Side-chain substitutions in a minibinder designed against TrmO

The target was the tRNA (N6-threonylcarbamoyladenosine(37)-N6)-methyltransferase TrmO from Alphaproteobacteria.

Target sequence: MTDTQMILTPIGRIRTPYKTLEDCPKGPGRAGQEARIELDPAFAPGLKGLTATEVDVLYWFDRAPRDVLQSVRPHDGVHCGVFAMRSPHRPNPIALSRVRVRAVEETALVVDGLDCLDGTILVDLKPVPGAMLQK

Starting binder sequence: MKEIEFILKQEEGIALFKAIEAAGFTPKEPKEISDTVLRYELHDKNDEIAVYVLVDFFKDIYTITIIN

Predicted complex (target, then binder):
């Protein structure tokens, strides 16, 4: 039997002021600061034509445990599957954040609202279509 | 702005989270911070951020910050 391998290609890194978990915002005074999504140069041409004011950012927690299928859901205490929550402990620890775009540069995006640790691996970007989808 | 912080084990953290929601604060889509940490933001009746709930899934510790 031949194993089929699924491959995710890192396309860059996310730069934030949060070097450790102690630096991560626990309140509004430090939340929502500017972050920089840096693409590796090979993937920078993928930014051509990006005019959306919001993007969905897919990023990767490469050191998260991947053998958890059930956990306690934080807001209600229900023991349920990881697909019913946003726990980073899941078979594929892909994170998703919708963020506001401040600027598109040749090799980077400058965004607000991305509060992950500095150096987090970037996997993908998807535009949020049109002004009507932004409210 | 004043902040009141609670650092709680899982059972007490969930109980407080539920009590805050029952008091009329609305949790929004959580933010994914790190390989162990998820952060919820709860809004008051004016749709303004009033509570942060930071959950460490490795340590099972809740850090709940109430903004006054």
């Amino acid at each position: 039997m031949t194993d089929t391998q699924m491959i995710l290609t890192p396309i860059g890194r996310i730069r934030t002021p949060y070097k450790t978990l102690e630096d991560c915002p626990k309140g509004p005074g430090r939340a929502g600061q500017e972050a920089r999504i840096e693409l590796d140069p090979a993937f920078a041409p993928g930014l051509k034509g990006l005019t959306a004011t919001e993007v969905d950012v897919l990023y990767w927690f490469d050191r998260a445990p991947r053998d958890v299928l059930q956990s306690v859901r934080p807001h209600d205490g229900v023991h349920c599957g990881v697909f019913a929550m946003r726990s980073p402990h899941r078979p594929n620890p892909i994170a998703l954040s919708r963020v506001r775009v401040r600027a598109v540069e040749e090799t980077a995006l400058v965004v607000d609202g991305l509060d992950c640790l500095d150096g987090t691996i970037l996997v993908d970007l998807k535009p949020v279509p049109g002004a009507m989808l932004q409210k | 702005m004043k902040e009141i912080e609670f650092i709680l084990k899982q059972e007490e953290g969930i109980a407080l989270f539920k009590a805050i929601e029952a008091a009329g604060f609305t949790p929004k889509e959580p933010k994914e911070i790190s390989d162990t940490v998820l952060r919820y933001e709860l809004h008051d009746k004016n749709d303004e951020i009033a509570v942060y709930v930071l959950v460490d899934f490795f340590k099972d510790i809740y850090t709940i910050t109430i903004i006054n």

All structures and binding effects described here were computed predictions, not laboratory measurements.

Trial 1. The binder received p.Glu3Tyr, p.Ile14Arg and p.Phe57Val. Glu3 had no stable contact, helical Ile14 touched target Gly77, and loop residue Phe57 lay against target Pro74, Ser87, Pro88 and His89. Together the substitutions were expected to lower affinity and were dropped. Tyr3 stayed unengaged and Arg14 added target Val72, but Val57 lost target Pro74 and Ser87, a plausible cause.

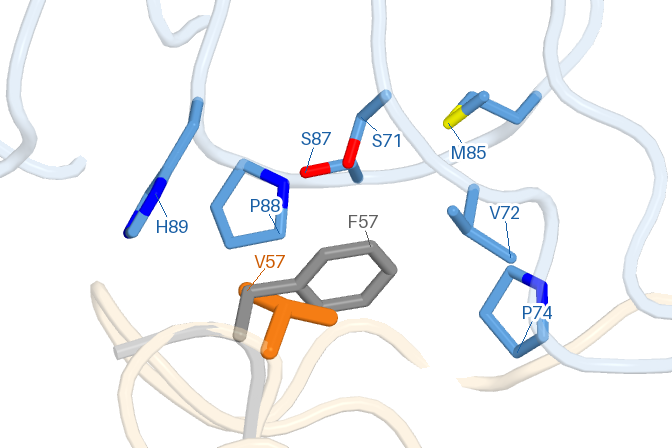
The p.Phe57Val site, with the old side chain gray, the new one orange, and target residues including Pro74, Pro88 and His89 blue. Only one of the repeated predictions is pictured each time, with dashes for its possible hydrogen bonds; the text goes by what most predictions agree on, which may be fewer bonds.

Trial 2. Next came p.Gln10Tyr, p.Tyr40Gln and p.Tyr62Leu. Helical Gln10 had touched target Val72, and both strand tyrosines met target Pro74. The model suggested far lower affinity, so the starting design stayed. The variant could not be placed reliably, leaving lost aromatic packing only a possible explanation.

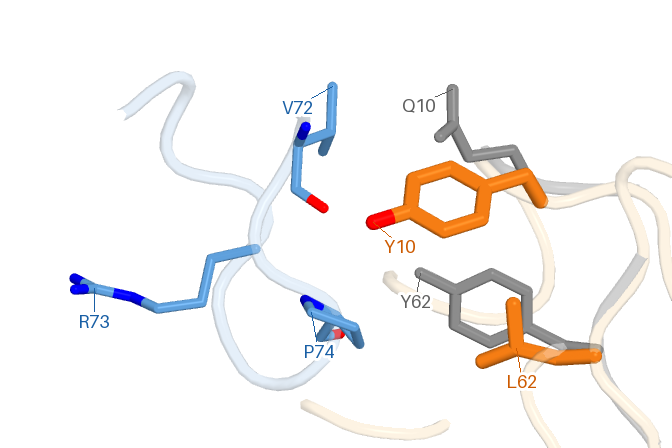
The p.Gln10Tyr and p.Tyr62Leu sites, overlaid on the earlier pose, with target Val72, Arg73 and Pro74.

Trial 3. The substitution p.Glu21Gln changed a helical glutamate that grazed target His75. It was flagged as a predicted affinity gain and became the best design so far. Gln21 hydrogen-bonded to that histidine's backbone, probably because an amide can donate a hydrogen bond where a carboxylate cannot.

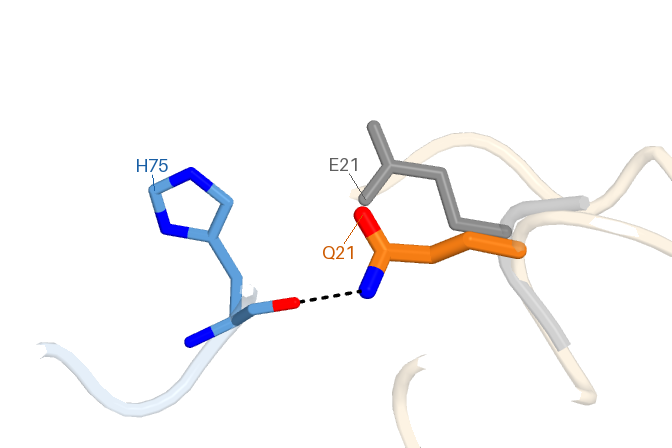
The p.Glu21Gln site with target His75.

Trial 4. With p.Phe57Asn, the binder gave up the ring touching target Pro74, Ser87, Pro88 and His89. The swap gave a weaker predicted binder and was discarded. Asn57 only brushed the latter three, suggesting that a small polar group filled this site poorly.

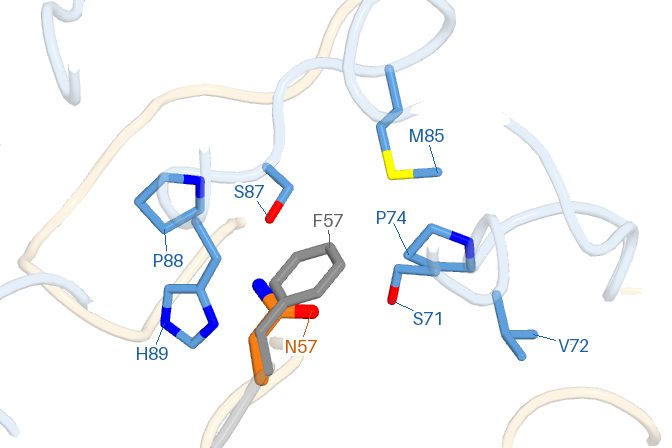
The p.Phe57Asn site with target Pro74, Ser87, Pro88 and His89.

Trial 5. In a binder loop, p.Glu29Tyr replaced a glutamate salt-bridged to target Arg86. The variant was predicted to associate about as readily as the best design so far and was not kept. Tyr29 lay against the arginine and hydrogen-bonded to it, apparently compensating for the lost charge pair.

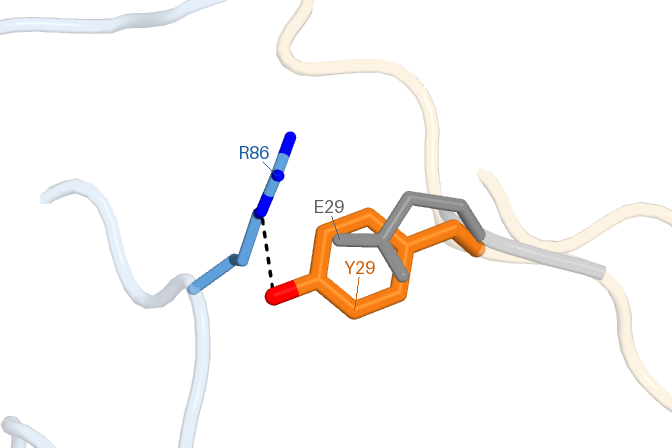
The p.Glu29Tyr site with target Arg86.

Trial 6. In the binder's second strand, p.Ile33His replaced a residue that touched target Cys24 and Asp115 and shared a backbone hydrogen bond with target Leu117. It was expected to lower affinity and was dropped. His33 kept that bond and also reached target Tyr18, Pro25 and Cys116. Burying a polar ring may have cost more than the added contacts returned.

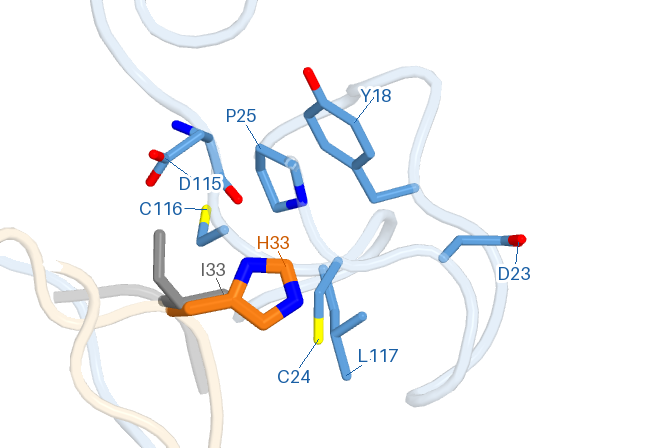
The p.Ile33His site with target Tyr18, Cys24, Asp115 and Leu117.

Trial 7. This combined p.Gln21Glu, p.Ser34Thr and p.Val37Asn, whose original residues met target His75, Leu117 and Leu21, respectively. The model suggested lower affinity, and none was kept. Glu21 lost its hydrogen bond, Thr34 switched to target Leu21, and Asn37 only skimmed the surface. Undoing trial 3 probably contributed.

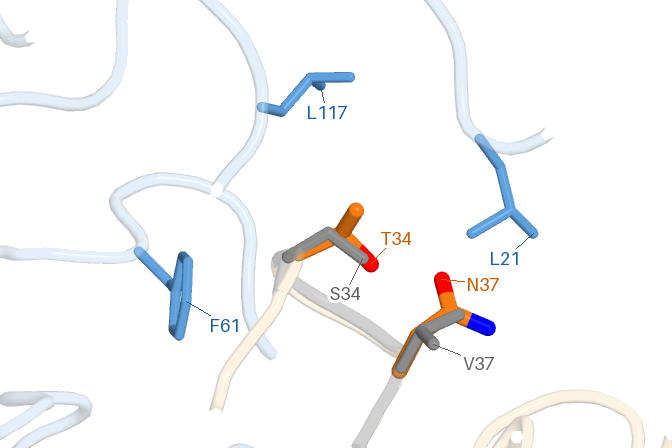
The p.Ser34Thr and p.Val37Asn sites with target Leu21, Phe61 and Leu117.

Trial 8. In the binder's third strand, p.Arg39Met replaced an arginine that touched target Pro25 and salt-bridged target Asp115. The prediction flagged little change in affinity, and Arg39 stayed. Met39 kept the proline contact, while binder Glu5 gained a salt bridge to target Lys26, so the original bridge seemed dispensable or compensated.

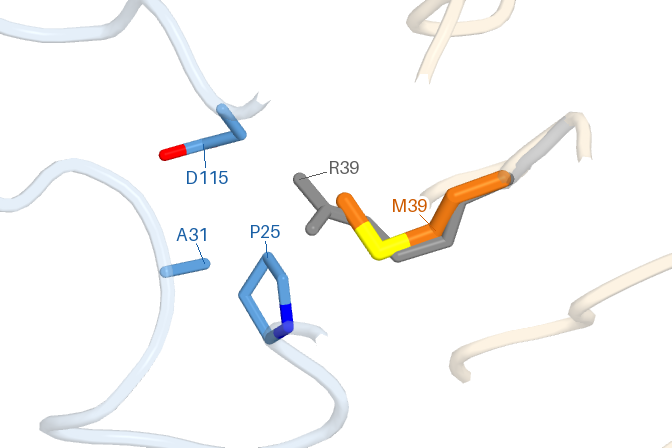
The p.Arg39Met site with target Pro25, Ala31 and Asp115.

Trial 9. In the binder's fifth strand, p.Thr63His replaced a threonine that scarcely reached target Lys26. The swap left predicted binding about the same and was not kept. His63 rested against the lysine, but contact with such a flexible residue may have been worth little.

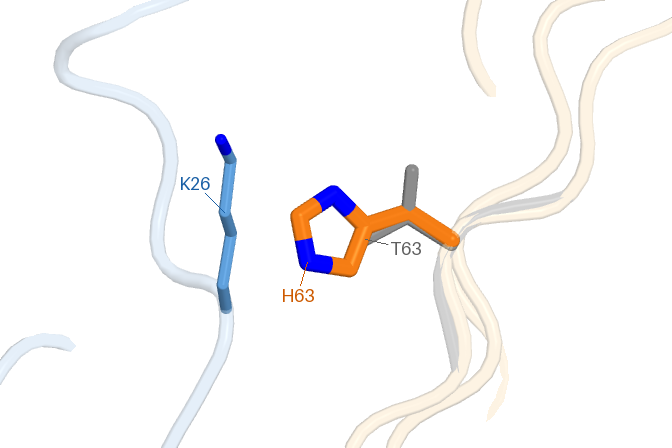
The p.Thr63His site with target Lys26.

Trial 10. Here p.Phe17Tyr, p.Glu32Leu and p.Phe58Met came together. Phe17 had touched target Pro74 and His75, and Phe58 grazed target His89. Glu32, in the second strand, salt-bridged target Arg86 and hydrogen-bonded with target Tyr59 and Leu96. The variant was predicted to associate less readily and was dropped. Tyr17 kept its partners and Met58 met target Pro65 and His89. Leu32 lay against target Phe61, Pro88 and Ala95 without polar bonds, making it a likely but unproven cause.

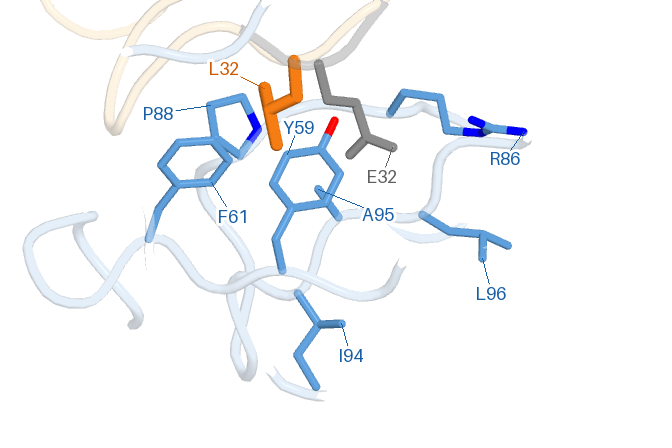
The p.Glu32Leu site with target Tyr59, Phe61, Arg86 and Ala95.

Trial 11. The substitution p.Phe57His changed the ring contacting target Pro74, Ser87, Pro88 and His89. It was expected to lower affinity, and Phe57 stayed. His57 kept all those partners except His89. Alongside the valine and asparagine variants, this suggested a need for both bulk and hydrophobicity.

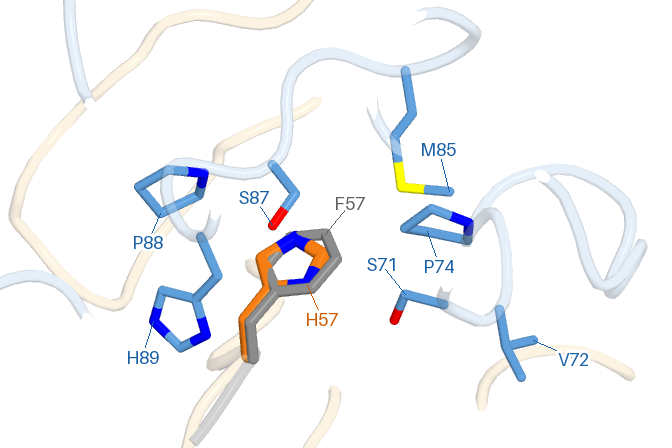
The p.Phe57His site with target Pro74, Ser87, Pro88 and His89.

Trial 12. In the binder's first strand, p.Glu5His replaced a glutamate in marginal contact with target Lys26. The model left affinity roughly where it was, and Glu5 stayed. His5 found no lasting partner, consistent with a peripheral position.

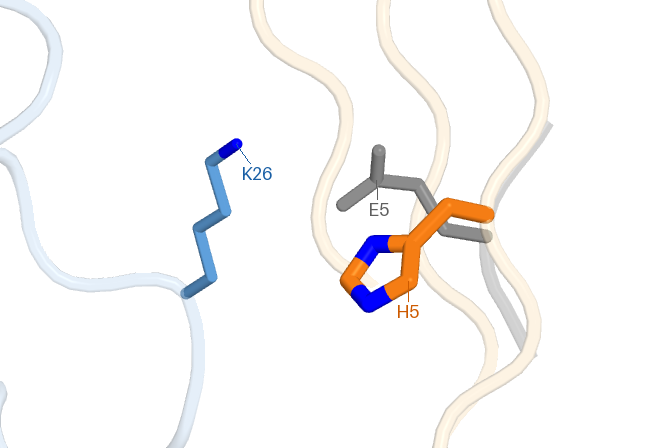
The p.Glu5His site with target Lys26.

Trial 13. In the binder's third strand, p.Tyr40Asp removed a ring resting against target Pro74. It was flagged as a predicted affinity loss and discarded. Asp40 made no stable contact, presumably being too short and polar to cover the proline.

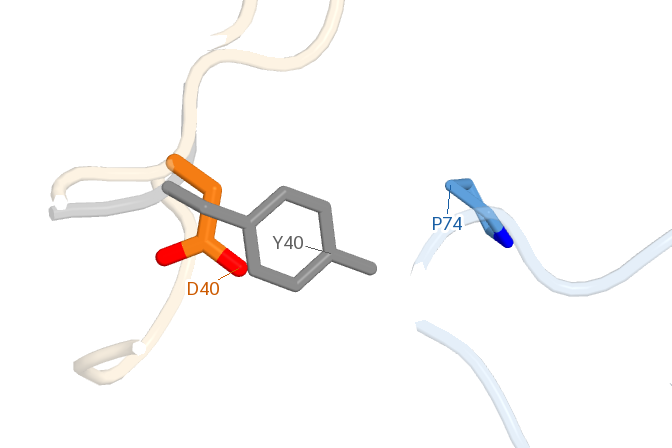
The p.Tyr40Asp site with target Pro74.

Trial 14. The binder's strands received p.Ile33Phe, p.Arg39Trp and p.Tyr52His. Ile33 had paired with the backbone of target Leu117, Arg39 salt-bridged target Asp115, and Tyr52 covered target Lys26, Gly27 and Pro28. The swaps gave a far weaker predicted binder and were dropped. The pose shifted: Phe33 paired with target Arg98, Trp39 met target Gly27 and Pro28, and His52 disengaged. The larger rings perhaps did not fit the original arrangement, though no single substitution could be blamed.

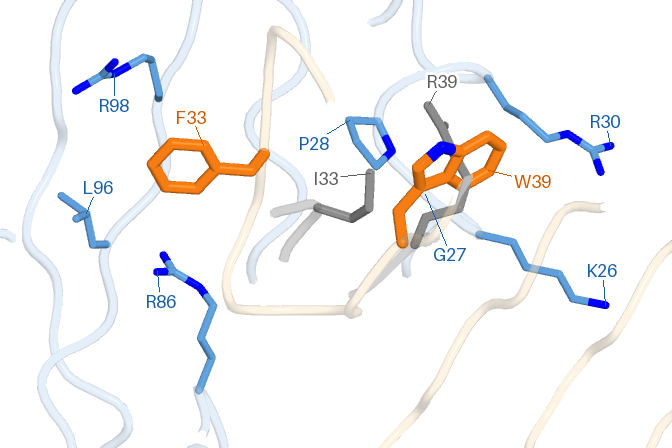
The p.Ile33Phe and p.Arg39Trp sites, with the old binder overlaid on the new pose, near target Gly27, Pro28, Arg86 and Arg98.

Trial 15. This combined p.Ile14Val, p.Glu32Asn and p.Thr36Asp. Ile14 had touched target Gly77, Glu32 salt-bridged target Arg86, and loop residue Thr36 grazed target Leu21, Pro88 and His89. The variant was predicted to associate more readily and became the best design so far. Val14 kept its contact, Asn32 hydrogen-bonded to the backbone of target Arg86, and Asp36 to target His89. Binder Asp35 also gained a bond to the backbone of target Arg63. Firmer anchoring of this binder loop may have helped.

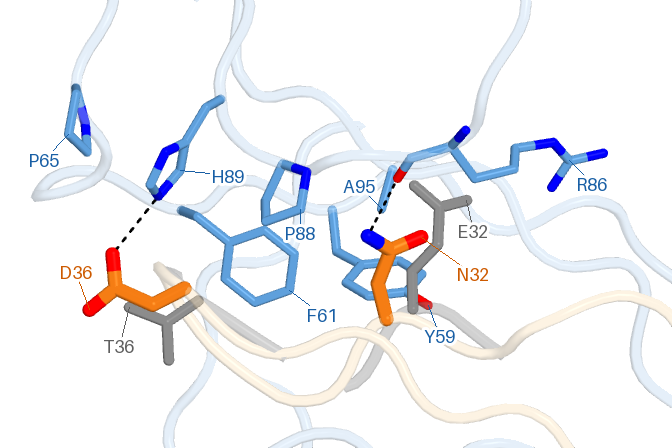
The p.Glu32Asn and p.Thr36Asp sites with target Tyr59, Phe61, Arg86 and His89.

Trial 16. The reversion p.Asn32Glu removed an asparagine that touched target Tyr59, Phe61, Ala95 and the Arg86 backbone. The model suggested about the same affinity, and Asn32 stayed. Glu32 recovered its salt bridge and earlier hydrogen bonds. Either polar residue apparently served, so the preceding gain probably came from binder Val14, Asp36 or both.

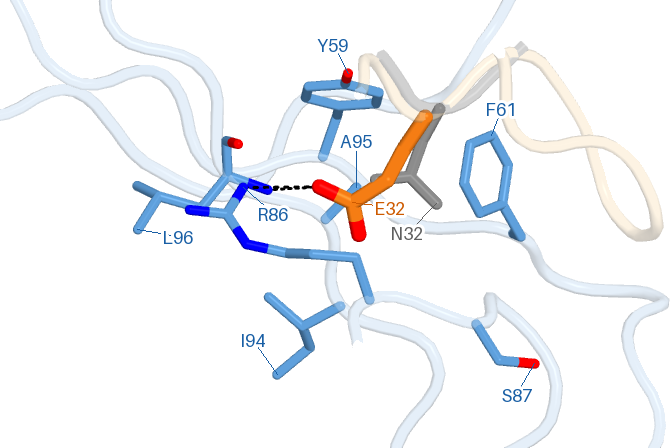
The p.Asn32Glu site with target Tyr59, Phe61, Arg86 and Leu96.

Trial 17. The substitution p.Asp35His changed a loop residue that touched target Arg63, Ala64 and His89 and sat near the like-charged target Asp62. The variant was predicted to associate about as readily and was not kept. His35 removed the repulsion but lost the hydrogen bond to target Arg63, effects that may have cancelled.

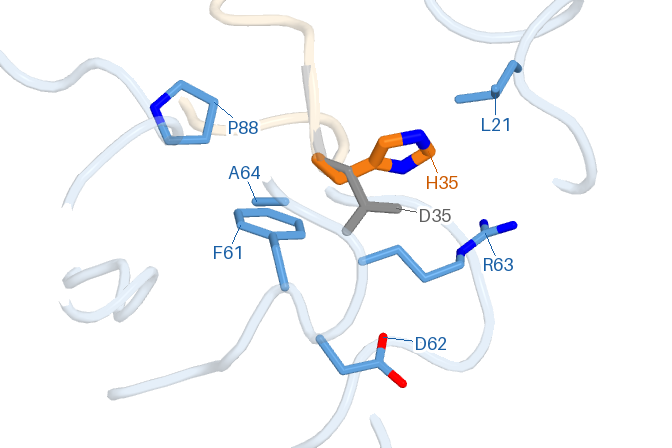
The p.Asp35His site with target Asp62, Arg63 and Ala64.

Trial 18. In the binder's fourth strand, p.Val55Gly removed a side chain touching target Pro74. It was expected to lower affinity and was dropped. Gly55 had no stable contact, and probably left a gap or loosened the strand.

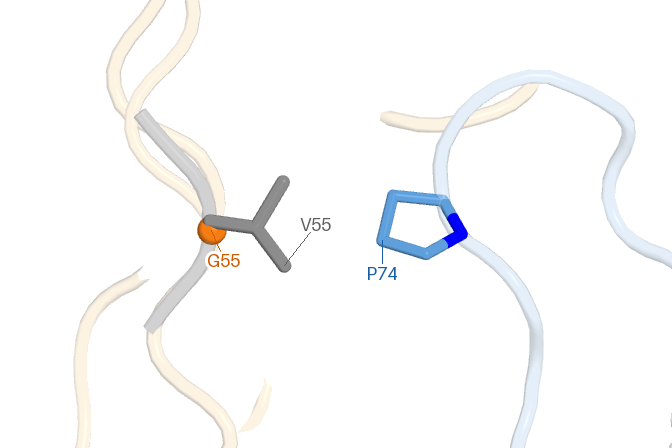
The p.Val55Gly site with target Pro74.

The overall best design came from trial 15 and carried p.Ile14Val, p.Glu21Gln, p.Glu32Asn and p.Thr36Asp. It was predicted to bind far better than the start, with a confidently modelled interface.

Final binder sequence: MKEIEFILKQEEGVALFKAIQAAGFTPKEPKNISDDVLRYELHDKNDEIAVYVLVDFFKDIYTITIIN

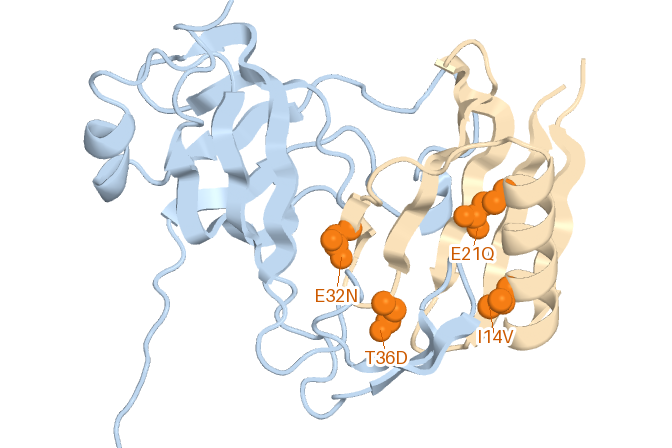
The whole final complex, with the target pale blue, the binder pale orange, and side chains differing from the start as orange spheres.

The predictions favored hydrophobic cover over target Pro74, supplied by binder Phe17, Tyr40, Val55, Phe57 and Tyr62. Single substitutions supported this at positions 40, 55 and 57, where smaller or more polar residues fared worse. They also favored isoleucine over histidine at binder position 33, whose backbone paired with target Leu117.

Around that core, the preferred binder residues were polar: Gln21 for the backbone of target His75, and Asn32 or Glu32 beside target Arg86. Binder Asp36, bonded to target His89, was favored together with Val14, although their effects were never separated. Binder positions 5, 29, 35, 39 and 63 tolerated the single substitutions tried, without benefit. Above all, the predictions argued against the combinations that removed both Tyr40 and Tyr62, or put large rings at positions 33 and 39 while replacing Tyr52.